# Tuning a minibinder against a Sphingomonas peroxiredoxin

The target is a thioredoxin-dependent peroxiredoxin from Sphingomonas.

Target sequence: MTESVRAALGALQDERDHSWTPTQLDLNASQRRELIIGFDRSRAIKIGDPMPSFALEAVDGTTIRLNDLISTGPAVLIFFRFAGCPACNVALPVYQRALWPTLRDLGVPLVAISPQISSKLLEIRQRHTLDFTIATDRDNHLARQFGITFEANSATQQAATIPLGEVTGTGTWELPFPTVLVIDQTGVVAWMEVTPDWMKRTEANAIIDAVRSITMKV

Starting binder sequence: SEEEEELNAAVVAQLEFFDPRTILELMPEFRRRFEAKYGSGEEGRVRLRTFVERLEAYAREQLERRRR

A model of the two together, with the target as the first chain:
């Protein structure tokens, strides 16, 4: 039985349903609904698109290059919001348990990517003892190219006690939608999912199935 | 009560943005910013203490529930 990210995020939502005021539930749901409606799939990265060349800084100081990732087979990229995000702190540990062991055994690299500066991003790796690569997408450079970024609405920004850009070290509210890309050995997007509702992230078994479908064809 | 609901709403707004572990790590900054916004008068200090204590208690309870 593969552990479900959506079941784990559902448990987080159930806790909020029992402990948050109706106003707080409405604020959160309204923000997520606005993101779903506003996401422009026609301008976002798609299956069949070639990946741009990139170099990302991993939290361990190494440089992550596309050509190295796909040198022997497919690679998996997971865009997430930031180290302090509640949903990220639920989803990434599930990926550590339910996704990473399979990808590692298949020889498939897994890189989790956030715009948060590297020194602050290290915290989520250490907090959950994550074994896969965590890297910084400086200035949302890659995520912007992919058309998968958003900024929190003004109501959300006004409710925050600490501006998000101070927490992330970026100086902005801009974040990626949670996004999974499976890149084949030729550098083409073979499978992908964007989840503009950050409480509905991609299931580990869907990623594994996508990877296996690509490797079985070869 | 209305006052209790208002303080609870302010507390849970921070839980929307930040994981409980992150909240506990940022508690000194939450304190500084709350105090700067609402002043250092006696009423402001009472609201500050209540906000901080409830925010911390919420965060710790969330972590305890996850361990069980």

All structures and binding outcomes here are computed, not measured.

## 1. E16D

What's the predicted binding outcome of E16D in the binder's first helix?

Prediction: no meaningful shift. The shorter acid keeps the hydrogen bond to target N28, adds a salt bridge to target R16 and touches target W198. The extra contacts bring no clear benefit, so the starting design remains the reference.

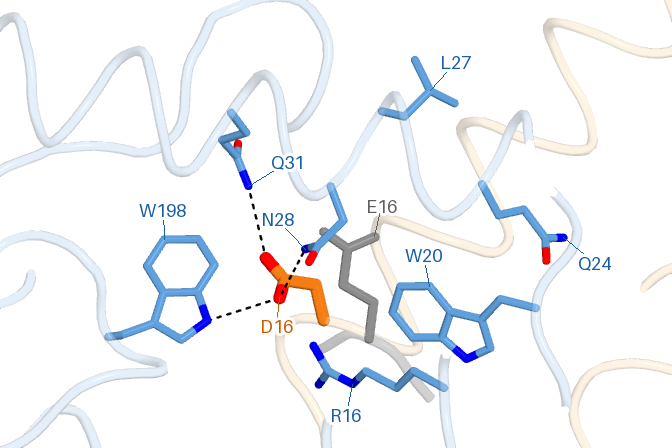
E16D near target R16, N28 and W198, with the old side chain gray, the new one orange and target residues blue. Dashes in these pictures mark polar contacts in a single prediction; only those that persist from model to model count as bonds in the text.

## 2. R33I

Is the R33I mutant, altered in helix 2, expected to keep, gain or lose binding?

Prediction: likely to lose binding. Arginine lies against target T161 and I162 and pairs with E166. Isoleucine offers that acid no polar partner, which may explain why the mutant cannot be placed reliably. It is dropped.

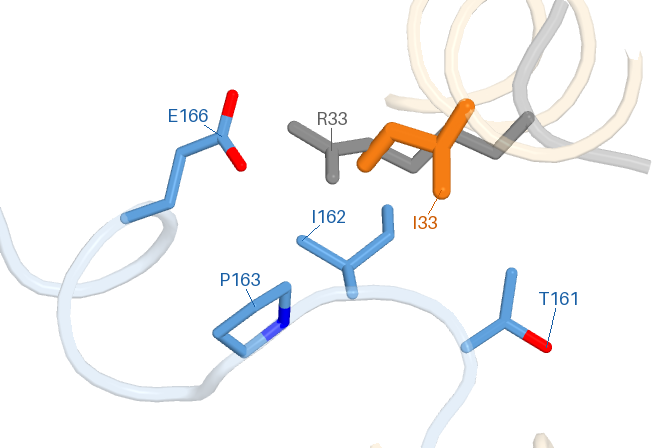
R33I beside target T161, I162 and E166.

## 3. L15P, T22A and Q62E

Do L15P, T22A and Q62E leave the modelled affinity intact?

Prediction: no, it drops steeply. The original residues, one per helix, touch target W20, G84 and E15 respectively. The mutant has no dependable binding position and is discarded. Proline could disrupt helix 1 and glutamate could repel target E15, but the effects cannot be separated.

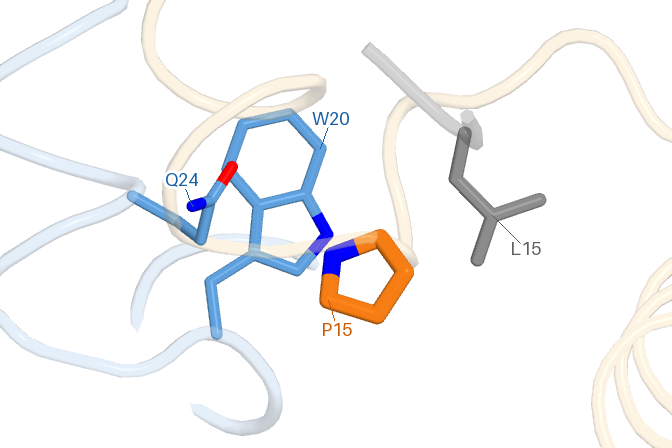
L15P near target W20 and Q24, with the mutant overlaid on the earlier design's pose.

## 4. Y58Q

Would Y58Q strengthen the binder's predicted grip?

Prediction: no, it greatly weakens it. The tyrosine in helix 3 rests against target S19, and with glutamine the binder's placement becomes uncertain. One contact hardly explains so much; the ring may also support the binder's fold. Tyrosine stays.

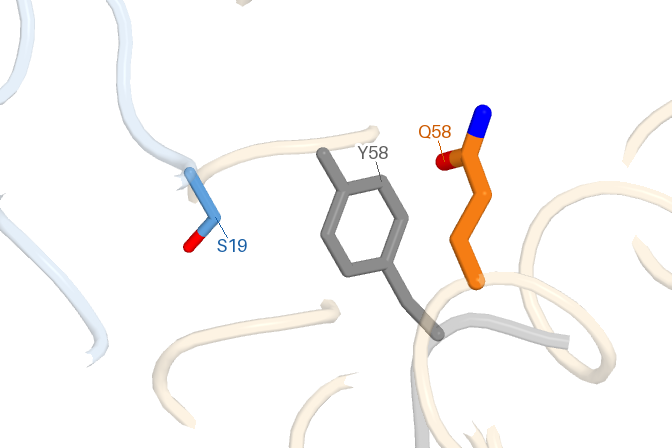
Y58Q near target S19, with the mutant superimposed on the earlier pose.

## 5. V12A

What happens when the binder carries V12A?

Prediction: binding probably improves. Valine touches target Q24, while alanine touches both Q24 and W20, perhaps because a smaller side chain lets helix 1 settle closer. Elsewhere, binder Q14 gains packing against target T161 and binder R33 loses its packing. This mutant becomes the reference.

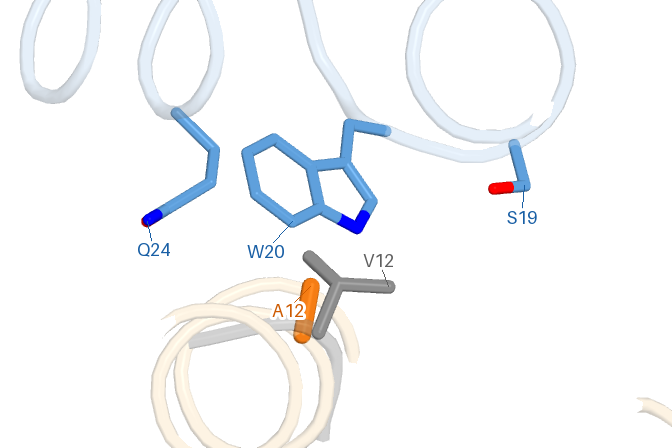
V12A beside target W20 and Q24.

## 6. R66H

What's the computed outcome of R66H, near the end of helix 3?

Prediction: no meaningful shift. Arginine only grazes target L12 and E15, and histidine grazes just E15, suggesting a peripheral position. The reference is unchanged.

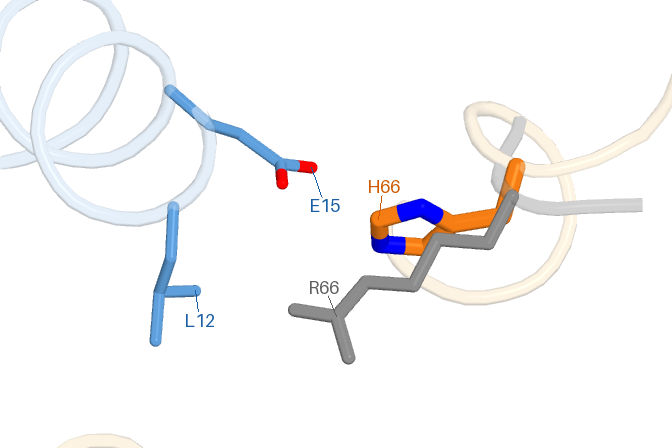
R66H near target L12 and E15.

## 7. D19N

Should we expect D19N to keep, gain or lose binding?

Prediction: likely to lose a great deal. Binder D19, in the loop between helices 1 and 2, forms a backbone hydrogen bond with target G84, touches N89 and makes a salt bridge to R127.

Asparagine keeps the first two contacts and adds another hydrogen bond to G84, but loses the salt bridge. With shape nearly unchanged, the missing charge is the likely cause, although helix 1 contacts also shift. Aspartate stays.

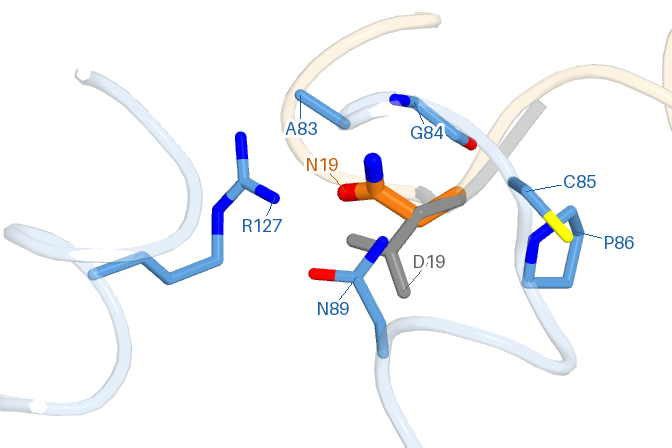
D19N among target G84, N89 and R127.

## 8. F18Y and R33H

Do F18Y and R33H leave the predicted affinity intact?

Prediction: it actually increases. In the loop, tyrosine keeps phenylalanine's packing against target F82 and V167, and its added hydroxyl allows a hydrogen bond to the backbone of target I162. Histidine replaces the salt bridge to target E166 with a hydrogen bond and nestles against T161, I162 and P163. Binder R32 takes over the salt bridge.

Either substitution could be responsible, and both enter the reference.

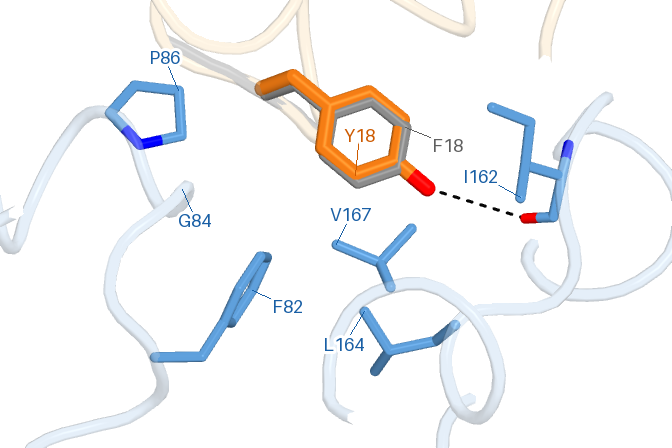
F18Y among target F82, I162 and V167.

## 9. E16D

Would E16D strengthen the modelled grip of this reference?

Prediction: no, binding stays roughly where it was. Both acids touch target W20 and hydrogen-bond to N28, so side-chain length seems to matter little here. Glutamate is retained.

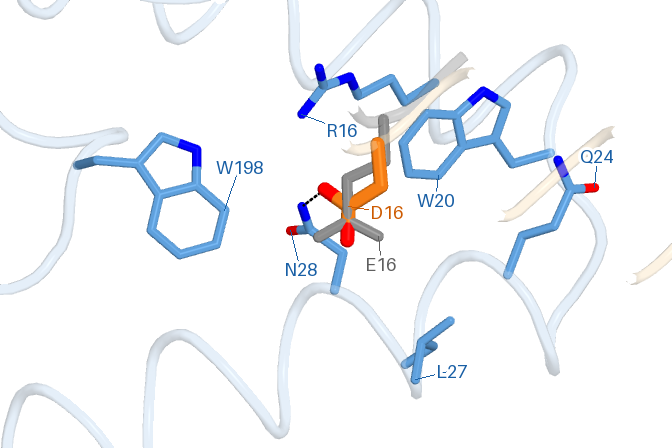
E16D beside target W20 and N28.

## 10. A13S, F17L and D19R

What happens when the binder carries A13S, F17L and D19R?

Prediction: binding probably deteriorates. In helix 1, serine adds a hydrogen bond to the backbone of target A159, while leucine only brushes the patch that phenylalanine packs against: target T156, A159, A160 and W173. Arginine turns the salt bridge with target R127 into a meeting of positive charges.

Given D19N, that reversal is the leading suspect, though it is not isolated. None is kept.

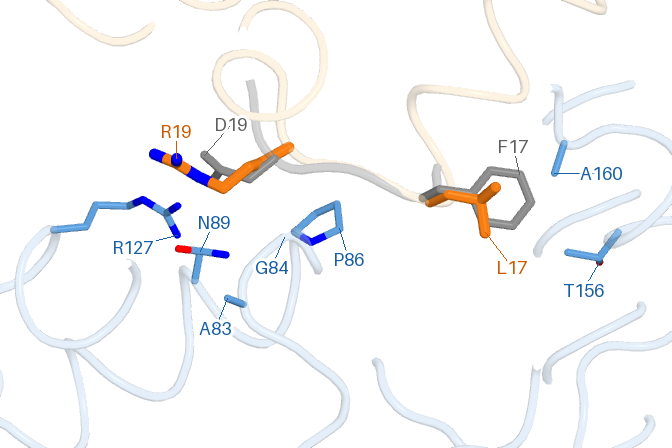
F17L and D19R near target G84, R127, T156 and A160.

## 11. Q14F, T22A and R65Q

What's the predicted outcome of combining Q14F, T22A and R65Q?

Prediction: a large reduction. Phenylalanine in helix 1 touches target T161 and I162 but cannot reproduce glutamine's hydrogen bonds to A159 and T161. Alanine gives up threonine's bonds to target E123 and R127, and binder D19 loses its salt bridge. Neither residue at 65 makes steady contact.

The lost polar contacts plausibly share the blame, and the mutant is set aside.

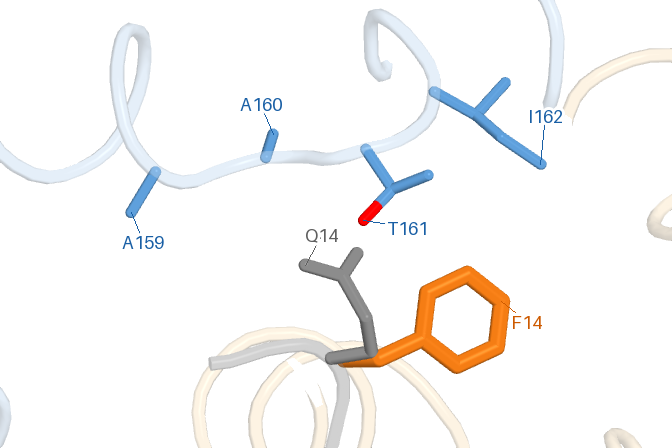
Q14F beside target A159, T161 and I162.

## 12. K37R

Is K37R, in helix 2, expected to keep, gain or lose binding?

Prediction: likely to keep it. Lysine just reaches target Q158, whereas arginine hydrogen-bonds to the backbone of Q158 and A160. Those bonds may merely replace ones made with water. Lysine stays.

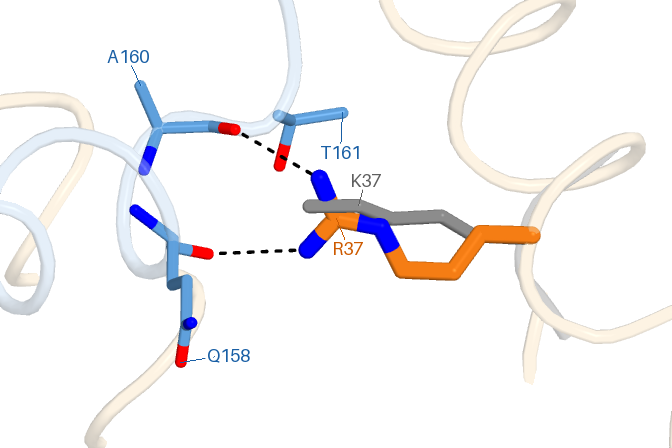
K37R near target Q158 and A160.

## 13. K37V

Does K37V leave the computed affinity intact?

Prediction: no, it drops. Valine loses even the light touch on target Q158 and is rejected. Since lysine and arginine fare alike, length or positive charge may matter, or valine's branched side chain may suit the helix poorly.

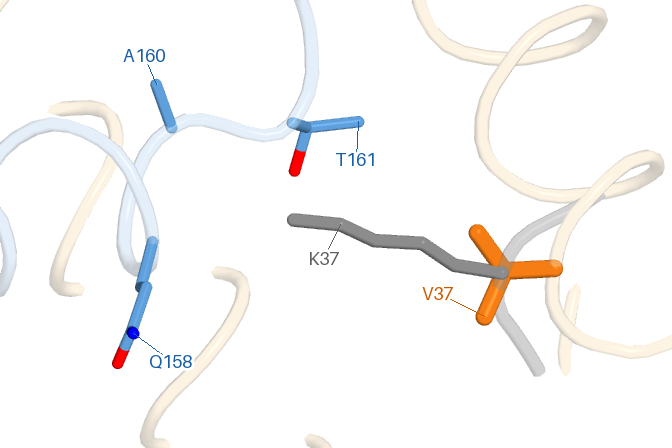
K37V near target Q158 and A160.

## 14. F34I

Would F34I, also in helix 2, tighten the predicted grip?

Prediction: no, binding stays about the same. Isoleucine packs against target T161, which phenylalanine only skims. Either hydrophobic residue seems adequate, and the reference stands.

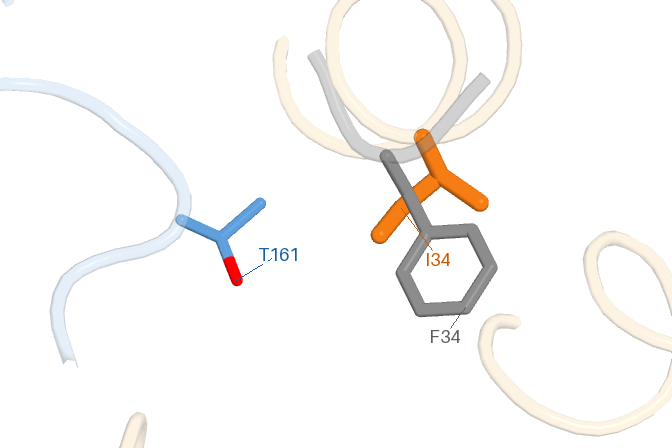
F34I beside target T161.

## 15. E25R

What happens when helix 2 carries E25R?

Prediction: binding probably stays level. Glutamate pairs with target R127 but sits near the acidic E123; arginine pairs with E123 instead. One salt bridge apparently substitutes for the other. Glutamate remains.

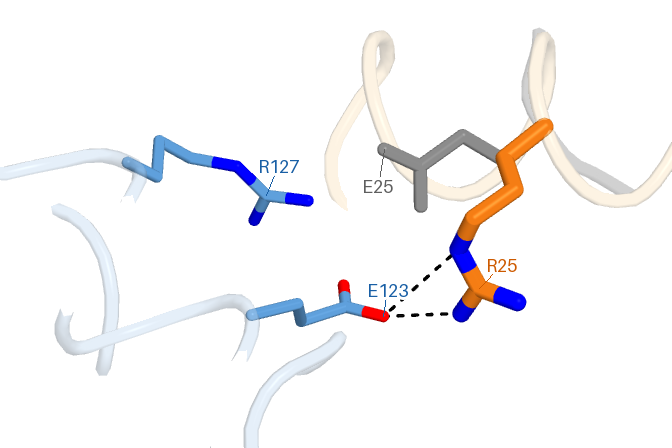
E25R near target E123 and R127.

## 16. F17L

What's the modelled outcome of F17L alone?

Prediction: an improvement. Phenylalanine packs against target T156, A159, A160 and W173, leucine against only A160, and binder E25 loses its salt bridge. The contacts do not explain the gain, though the ring may be slightly crowded. This suggests leucine was not the problem in mutant 10, and it joins the reference.

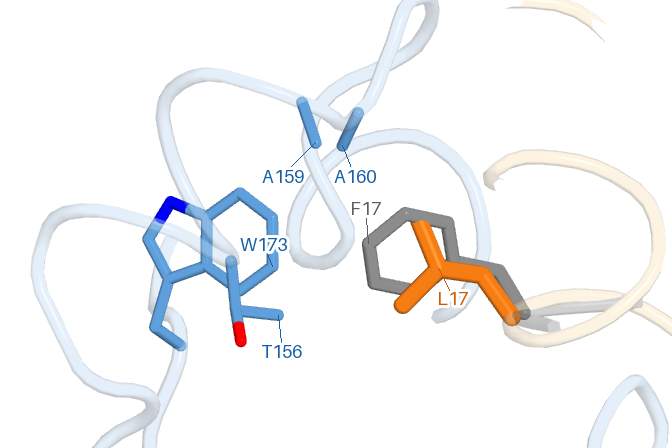
F17L among target T156, A159, A160 and W173.

## 17. Q14E, E16D and Q62V

Are Q14E, E16D and Q62V together expected to keep, gain or lose binding?

Prediction: likely to gain binding. Glutamate keeps the hydrogen bonds to target T161 but loses the one to A159. Aspartate trades contacts with target R16 and L25 for hydrogen bonds to N28 and Q31. Valine brushes target E15, where glutamine had no steady contact.

Binder A13 and L15 also gain packing, so helix 1 may sit differently. E16D alone was neutral on earlier references, and no single substitution can be credited. All three are carried forward.

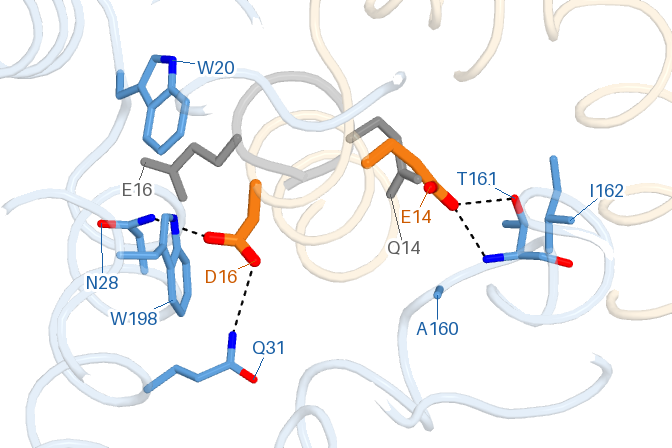
E16D and Q14E near target N28, Q31 and T161.

## 18. E14Q, R21E and V62R

Do E14Q, R21E and V62R leave the predicted affinity intact?

Prediction: no, it drops. Glutamine regains its bond to target A159. In helix 2, glutamate replaces a like-charge approach to target R127 with a salt bridge, and the new arginine pairs with target E15.

These contacts look favorable and do not account for the loss, although binder A13, L15 and L17 each give up a packing contact. The reference is kept.

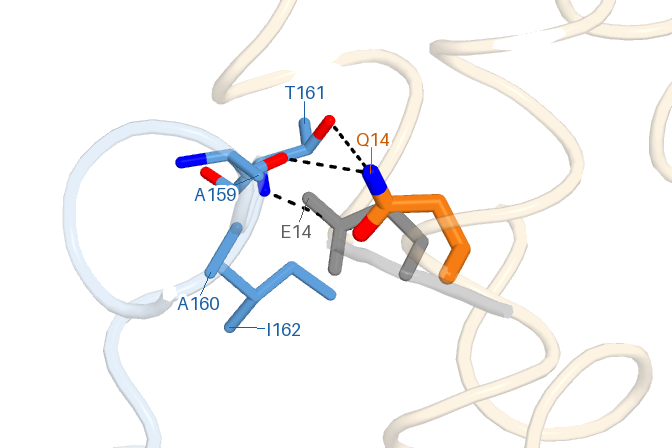
E14Q beside target A159 and T161.

## What this target wants from a binder

The best design is mutant 17, carrying V12A, Q14E, E16D, F17L, F18Y, R33H and Q62V. It is predicted to bind far better than the start, with a confidently modelled interface.

Final binder sequence: SEEEEELNAAVAAELDLYDPRTILELMPEFRRHFEAKYGSGEEGRVRLRTFVERLEAYAREVLERRRR

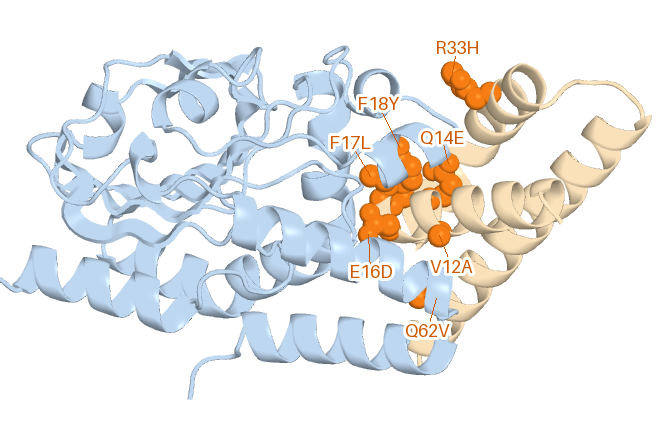
The final complex, with the target pale blue, the binder pale orange and side chains that differ from the start as orange spheres.

The predictions favor a binder loop with aspartate at 19, facing target R127, and an aromatic residue at 18 against target F82 and V167. In helix 1, they favor small alanine at 12, leucine at 15 and 17, a hydrogen-bonding side chain at 14 for target T161, and an acid at 16 for target N28.

In helix 2, the preferred design covers target I162 with hydrophobic L26 and F30, keeps polar T22 near target R127, and meets target E166 with R32 and H33. Position 37 favors a long, basic side chain, while 25 tolerates either charge. Helix 3 favors Y58, which ends up hydrogen-bonded to target W20.

The predictions argue against removing the charge at 19, replacing Y58 with glutamine, or putting isoleucine at 33 or valine at 37. L15P, Q14F and T22A deserve caution, though they appear only in combinations. Extra salt bridges and hydrogen bonds do not by themselves ensure better predicted binding.